User: Here are a target, an NYN domain-containing protein from Bacillota, and a nanobody.

Target: MNKPKMIVLADIAALKVSCVGFQQIIKNLETKFDVVSCKFYGYVAKRNRDYNEYIAANGFETSLPSASRRRNKLDSRQVIDSADVAAVGKIDAVGLIVGEGDILPVVNMFSSKGIDTYDININEGKYTYAYTGFIAVPISALREGYAAPPTRKSQTSVAPKKAPKPVVQPVKKPENPYVAEAKKILDASDLMNKYRR

Starting binder: EVQLVESGGGLVQPGGSLRLSCVGSGRTLSKYTIGWYRQAPGQEPEFLARIFREDYPNYADSVKGRFTISRDLAKSTVYLQMDYLKPEDTAVYYCNAKPWYGIDRAWGQGTQVTVSS

In silico complex, binder last:
């Protein structure tokens, strides 16, 4: 059986993950999912230059941030797109990076259709309890200048480590092959595992 | 790794009730989302119910009001109470476990439910 199909809807203004960091998250997800598409919200080409080549090479969709609104708030275009994704009915799972706001109706909508939901963030939030699972984003995956550890500098404490730059290596996958790597390992990881026996 | 065993299936008359159990071993179920699914021969698998963190449940529309999911962590068991059973509920019922942290998953082997006079 093929891996369950996932789409990732990511508000990169709300969670300031670097493109290298995002690709690491996707690579991890691809160990168990077929990530068929990503869409980025809060993307601005001048501000998110590290994403430009990645998005173009994969043909991913993007959405500009709301004008003059706080960037960390839940993006209504993402909410609308989520409803469209659920209505198509060809996805087994959704990965969500969302801003602050009431995401519960969206999560419940996916869940009621049997679609698994993954909360992707640095910390659990108010609504994480309603997701299928939580995927932690390490601080090292954030854009430079955003990996602010709980130091004692202005907030006290001995910094037990230096804030690492996002030294995640600039390794770039040449392409995200739309893969039928079912040969990779067809185990019983499909939803109902009707071929288990 | 968690291992799951379903039980409680059997033959029941229309209008009757059954309670399915999904018992976990190897690990406690306290950090898993547990779901119930069913599959009749020649049919696509069907999501029925899930229980998330803090005993937050979610149901497919097809079974709301008739099925109730619950959990007893002390017994490492998740239950599916099925009331007002109909012949259309005849299927093999499966539970699965998806960890709150991580992306692995585990499935049980299934238990047969047959609703027939």
């Amino acid at each position: 059986m093929n891996k369950p199909k996932m789409i990732v809807l990511a508000d990169i203004a709300a969670l300031k993950v670097s493109c290298v960091g995002f690709q690491q998250i996707i690579k991890n997800l691809e160990t168990k999912f077929d990530v068929v598409s990503c869409k980025f919200y809060g993307y601005v080409a001048k501000r998110n230059r590290d994403y430009n080549e990645y998005i173009a090479a994969n043909g991913f969709e993007t959405s500009l941030p709301s004008a003059s609104r706080r960037r960390n708030k839940l993006d209504s275009r993402q909410v609308i797109d989520s409803a469209d994704v659920a209505a198509v009915g060809k996805i087994d799972a959704v990965g969500l990076i969302v801003g602050e706001g009431d995401i519960l109706p969206v999560v419940n909508m996916f869940s009621s259709k049997g679609i698994d939901t993954y909360d992707i963030n640095i910390n659990e939030g108010k609504y994480t309890y309603a997701y299928t699972g939580f995927i932690a984003v390490p601080i090292s995956a954030l854009r430079e200048g955003y990996a602010a550890p709980p130091t004692r500098k202005s907030q006290t404490s001995v910094a037990p480590k230096k804030a690492p730059k996002p030294v995640v290596q600039p390794v770039k996958k040449p392409e995200n092959p739309y893969v039928a790597e079912a040969k990779k390992i067809l185990d019983a990881s499909d939803l109902m595992n009707k071929y288990r026996r | 790794e968690v291992q799951l065993v379903e039980s409680g299936g059997g033959l029941v008359q229309p209008g009757g009730s059954l309670r399915l159990s999904c018992v976990g071993s190897g690990r406690t179920l306290s950090k898993y989302t547990i779901g119930w699914y069913r599959q009749a021969p020649g049919q696509e698998p069907e999501f029925l119910a899930r229980i998330f963190r803090e005993d937050y449940p979610n149901y497919a529309d097809s079974v709301k009001g008739r099925f109730t999911i619950s959990r007893d962590l002390a017994k490492s068991t998740v239950y599916l109470q099925m009331d007002y059973l109909k012949p259309e509920d005849t299927a093999v019922y499966y539970c699965n476990a998806k960890p709150w942290y991580g992306i692995d998953r585990a499935w049980g082997q299934g238990t047969q439910v047959t609703v027939s006079s």

Where do they meet?

Model: The binder's CDR2 loop lies against target N108, S111, D116, E124 and Y129 through T132. CDR1 also touches target T132, CDR3 reaches target F134 and the helix around K32, and the framework meets target S112, G114, L191 and M192. Numbering is sequential along each chain, not an antibody scheme. All structures and binding outcomes here are computed, not measured.

User: What does the binder swap N58R do?

Model: N58, in CDR2, rests against target S111. Arginine is predicted to bind far worse than the start. No reliable pose emerges; the long, charged side chain may fit poorly beside this helix.

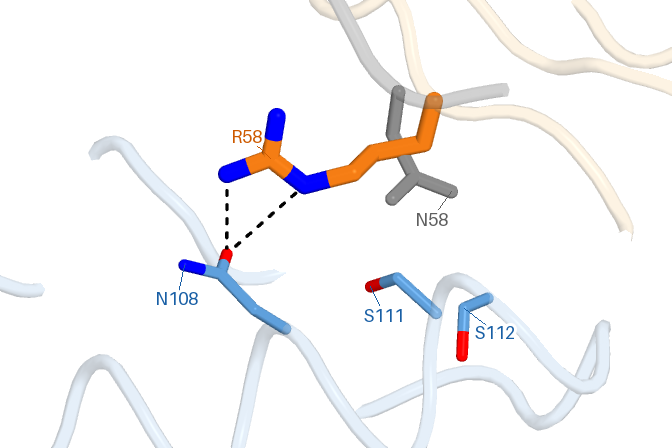
N58R is shown near target N108, S111 and S112, with the old side chain gray, the new orange and the target blue. In every panel, a dashed line is a polar contact in that particular model; a bond that most other predictions lack is treated as absent in the text.

User: And R50Y?

Model: R50, in CDR2, forms a salt bridge with target D116, hydrogen-bonds to the S111 backbone and touches G114. Predicted binding is greatly reduced. The binder's placement becomes uncertain, plausibly because neutral tyrosine cannot replace the charge pair.

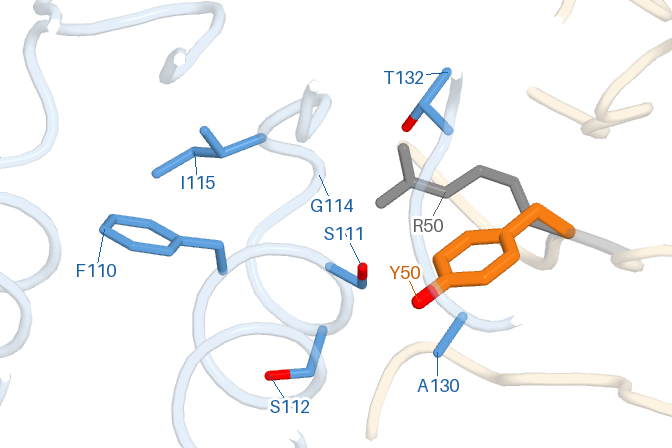
R50Y is overlaid on the earlier pose near target S111, G114 and T132.

User: What about Y56W?

Model: Y56, in CDR2, hydrogen-bonds to target N108 and lies against Y129 and A130. The variant is predicted to bind much worse. It adopts a different pose, where tryptophan has no lasting partner. The larger ring and missing hydroxyl could both contribute.

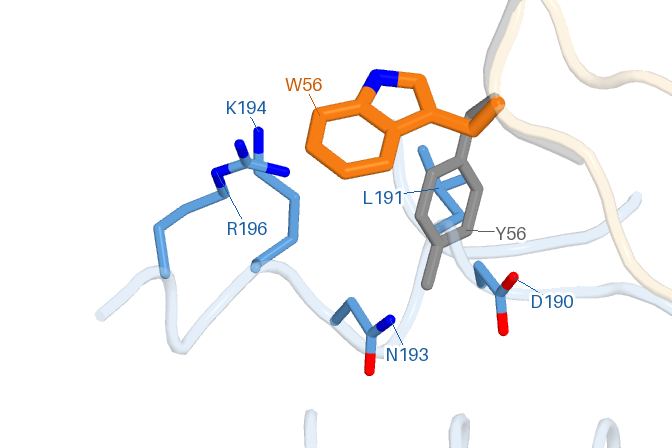
Y56W appears in the new pose near target D190, L191 and K194.

User: How does N58Q fare?

Model: This lengthens the amide side chain touching target S111 by one carbon. Predicted binding is sharply reduced. No dependable pose is found, and since the amide remains, length may be the problem.

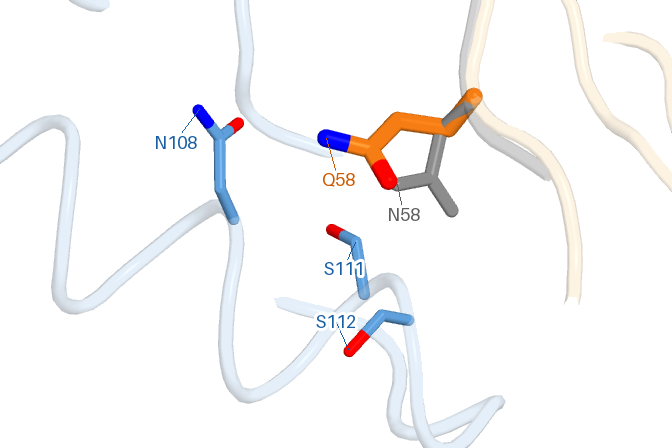
N58Q is overlaid on the earlier pose beside target N108, S111 and S112.

User: What happens with R53L?

Model: R53, in CDR2, pairs with negatively charged target E124 and leans on Y129. Leucine is predicted to diminish binding greatly. The binder cannot be placed with confidence, perhaps because leucine offers that glutamate no opposite charge.

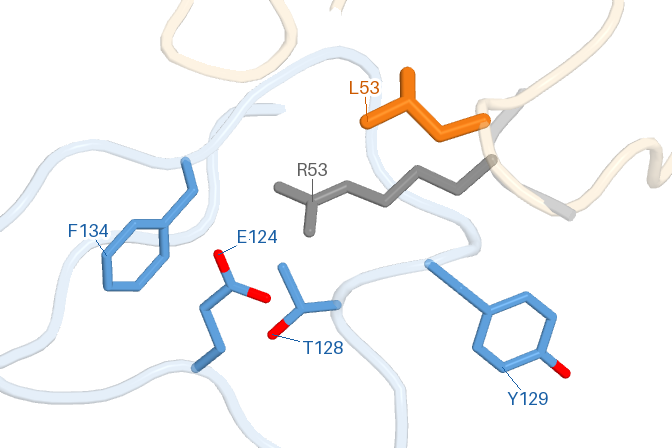
R53L is overlaid on the earlier pose near target E124 and Y129.

User: And T33A, in CDR1?

Model: T33 touches target T132 and hydrogen-bonds to its backbone. Alanine is predicted to bind far worse. It holds no contact, the pose shifts, and binder R50 loses target S111 and G114. The threonine hydroxyl may help position the neighboring loop too.

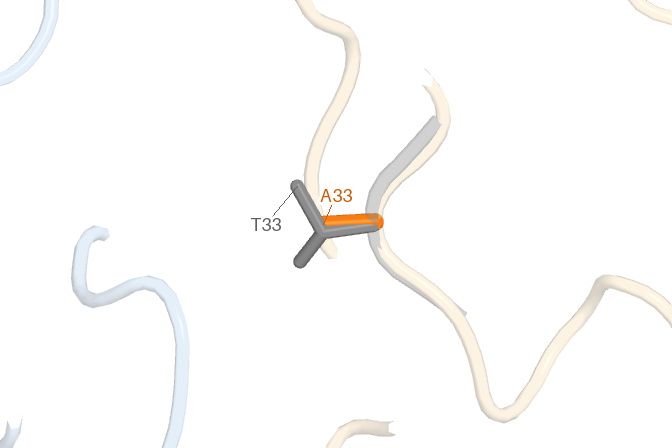
T33A is shown with the old binder laid onto the new pose.

User: What does R53K do?

Model: It replaces the arginine meeting target E124 and Y129 with another positive residue. Predicted binding is reduced. The binder sits differently, and lysine finds no steady partner. Charge alone seems insufficient; arginine's reach and flat, hydrogen-bonding tip probably matter.

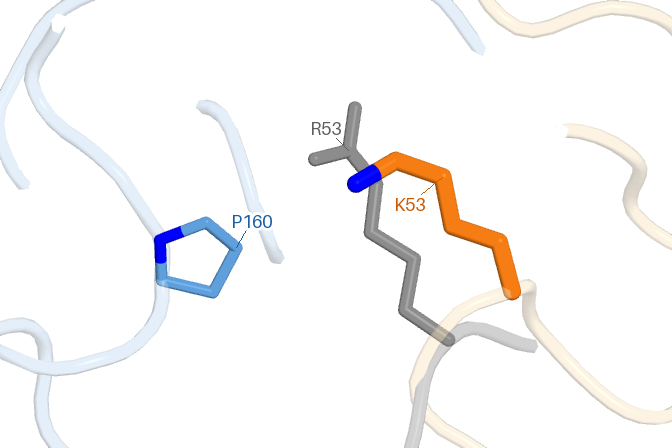
R53K appears in the new pose near target P160.

User: How about P99T?

Model: P99, in CDR3, only grazes target T132 and G133. The swap is predicted to diminish binding severely. No trustworthy pose results. Such faint contacts do not explain this, though proline's rigid ring may shape the loop.

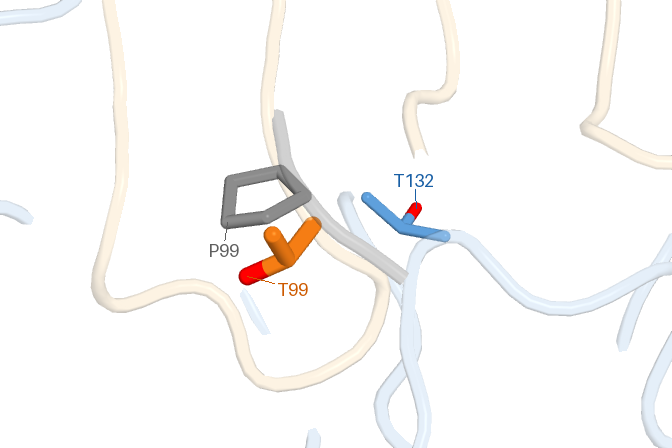
P99T is overlaid on the earlier pose beside target T132.

User: And T33Q?

Model: A longer polar residue replaces the threonine bonded to target T132. This is predicted to bind much worse. Glutamine still touches T132 but lacks the hydrogen bond. The pose shifts, separating binder F52, Y56 and W107 from target T132, A130 and M192, respectively. Glutamine may be too long to reproduce the bond.

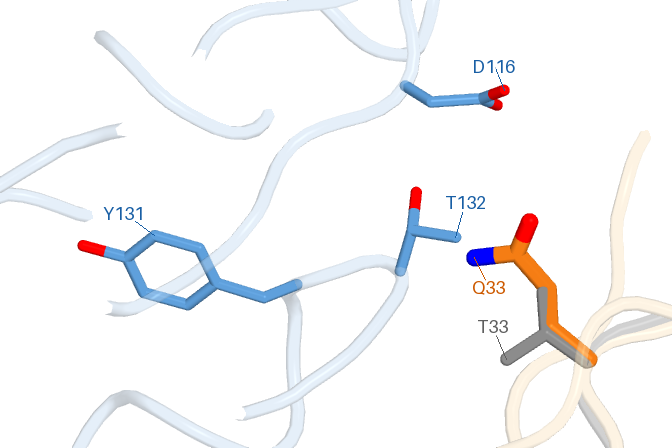
T33Q appears in the new pose near target D116, Y131 and T132.

User: What comes of N58Y?

Model: An aromatic ring replaces the small amide against target S111. Predicted binding is greatly reduced. The pose is unresolved, as with arginine and glutamine, suggesting that larger residues are hard to accommodate here.

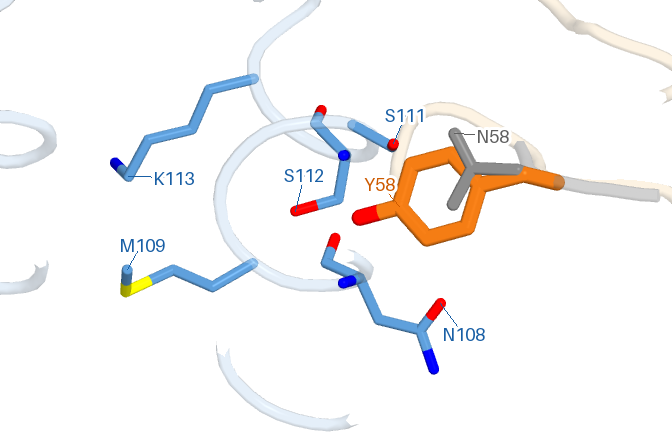
N58Y is overlaid on the earlier pose near target N108, S111 and S112.

User: What about E54Q?

Model: E54, in CDR2, has no consistent contact with the target. Glutamine is predicted to boost binding, so this becomes the best design so far. In a shifted pose, Q54 hydrogen-bonds to the backbone of target S157 and A159 and nestles against V158 and A159. Unlike glutamate, its neutral amide can donate hydrogen bonds, which probably suits this loop.

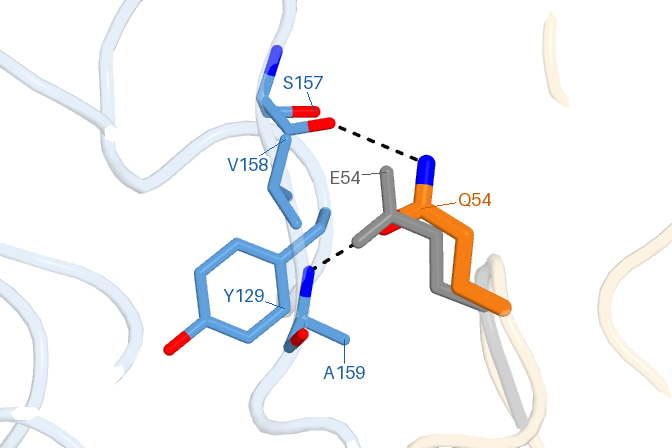
E54Q appears in the new pose near target S157, V158 and A159.

User: With E54Q carried forward, what does W100F do?

Model: W100, in CDR3, shares a backbone-to-backbone hydrogen bond with target F134. Phenylalanine is predicted to bind worse than the best design so far. It keeps that bond and touches target E124, T128, G133 and F134, but the pose shifts, and binder T33 and R53 lose their packing against target T132 and Y129. Those losses may outweigh the local gains.

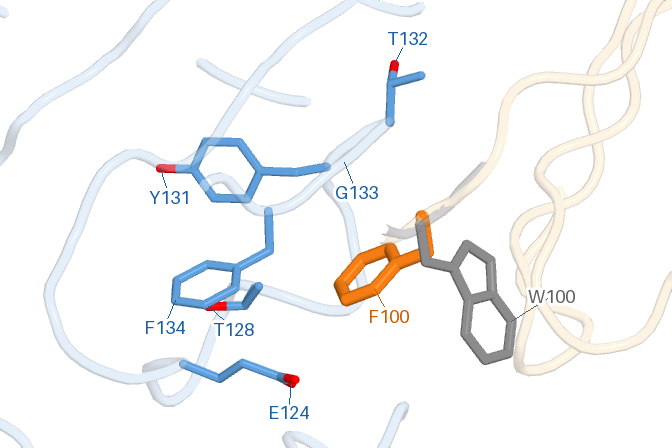
W100F is shown with target E124, T128, G133 and F134.

User: And T33L?

Model: This trades the threonine bonded to target T132 for a larger, nonpolar residue. Predicted binding is sharply reduced. No pose is convincing. Like alanine and glutamine, leucine lacks the short hydroxyl-bearing side chain that this spot seems to need.

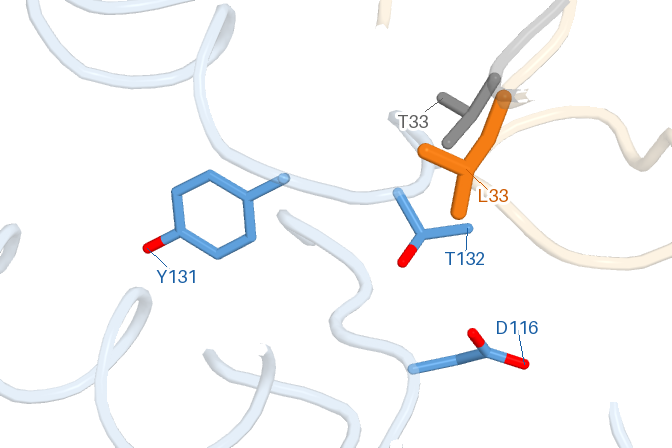
T33L is overlaid on the earlier pose near target D116, Y131 and T132.

User: How does R50Y behave alongside E54Q?

Model: R50 still meets target D116, S111 and G114. Tyrosine is again predicted to bind far worse. Placement is uncertain, suggesting that binder Q54 cannot compensate for the missing arginine.

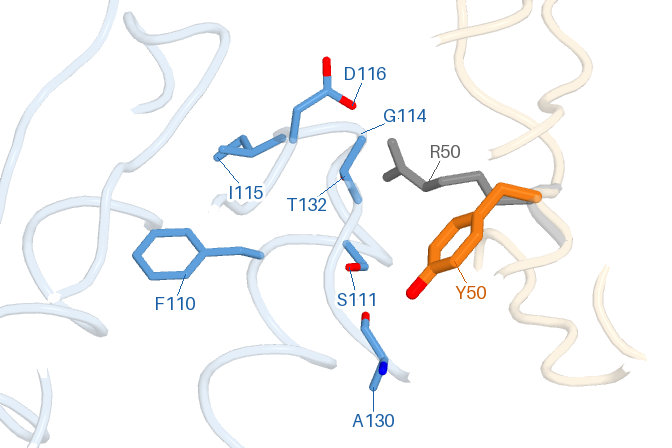
R50Y is overlaid on the earlier pose near target S111, G114 and D116.

User: What about N58F?

Model: N58 now hydrogen-bonds to the backbone of target S112, besides touching S111. The swap is predicted to diminish binding greatly. The ring contacts target N108, S111 and S112 without that bond. Although the shifted pose adds contacts elsewhere, binder T33 loses target T132 and binder R50 loses its hydrogen bond to target S111. Making room for the ring probably displaces these anchors.

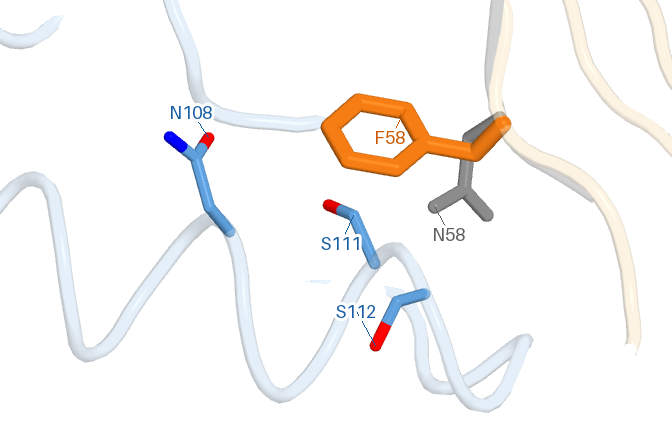
N58F appears in the new pose beside target N108, S111 and S112.

User: And Y56H?

Model: A smaller ring replaces the tyrosine spanning target N108, Y129 and A130. Predicted binding is much reduced. Histidine keeps no stable contact. As the pose shifts, binder R53 leaves target Y129, and binder W100 replaces Y101 in packing against target E124. Together with the tryptophan round, this suggests that tyrosine's particular shape and hydroxyl matter.

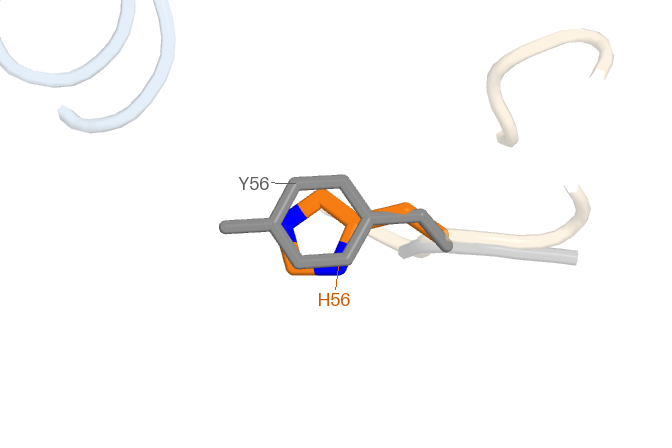
Y56H is shown with the old binder laid onto the new pose.

User: What does F52L do?

Model: F52, in CDR2, lies across target A130, Y131 and T132. Predicted binding is improved, making E54Q/F52L the best design so far. Leucine touches only A130, the pose shifts, and binder R50 loses target G114. The contacts do not explain the gain; perhaps a smaller hydrophobic residue lets its neighbors settle more comfortably.

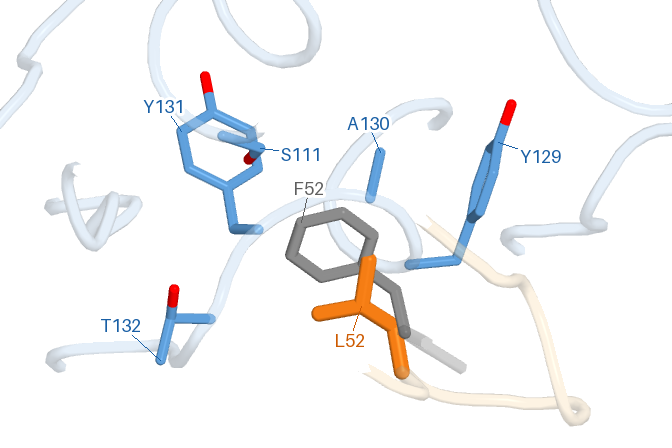
F52L is shown with target A130, Y131 and T132.

User: And R53L on that design?

Model: R53 still engages target E124 and Y129. Leucine is predicted to bind far worse here too. It has no persistent partner, the pose shifts, and binder N58 loses its bond to target S112. Binder W100 picks up target E124, apparently a poor substitute for the salt bridge.

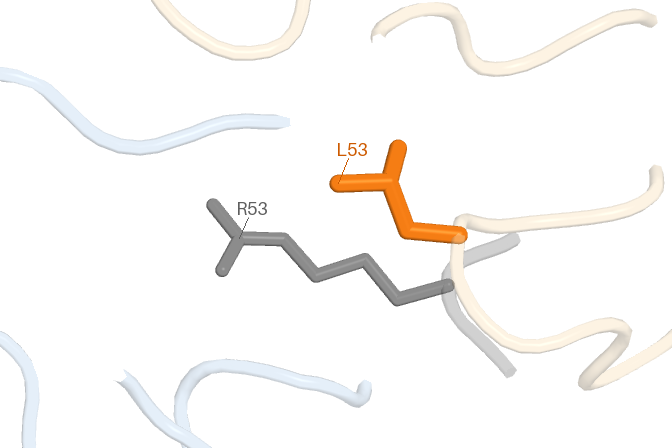
R53L is shown with the old binder laid onto the new pose.

User: Which design is best overall?

Model: F52L/E54Q, which is predicted to bind far better than the start and has a confidently modelled interface.

Final binder: EVQLVESGGGLVQPGGSLRLSCVGSGRTLSKYTIGWYRQAPGQEPEFLARILRQDYPNYADSVKGRFTISRDLAKSTVYLQMDYLKPEDTAVYYCNAKPWYGIDRAWGQGTQVTVSS

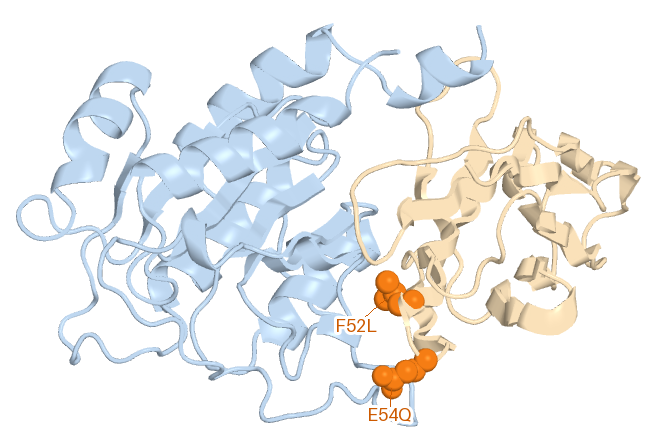
The whole final complex shows the target in pale blue and the binder in pale orange, with L52 and Q54 as orange spheres.

User: What does this target want from a binder?

Model: The predictions favor precisely sized polar anchors: arginines at binder positions 50 and 53 for target D116 and E124, threonine at 33 for the target T132 backbone, tyrosine at 56 for target N108, Y129 and A130, and compact asparagine at 58 beside target S111 and S112. They prefer leucine to phenylalanine at 52, and a neutral amide at 54 for the target's S157 to A159 loop.

In CDR3, they favor keeping P99 and W100. Binder K98 and R105 pair with target D116, binder D104 with target K32, and binder Y101 and I103 cover hydrophobic target residues, though no round tests these five.

The predictions argue against enlarging position 58, replacing the CDR2 arginines, or removing the hydroxyls at 33 and 56. Extra contacts at one position can come at the expense of anchors elsewhere.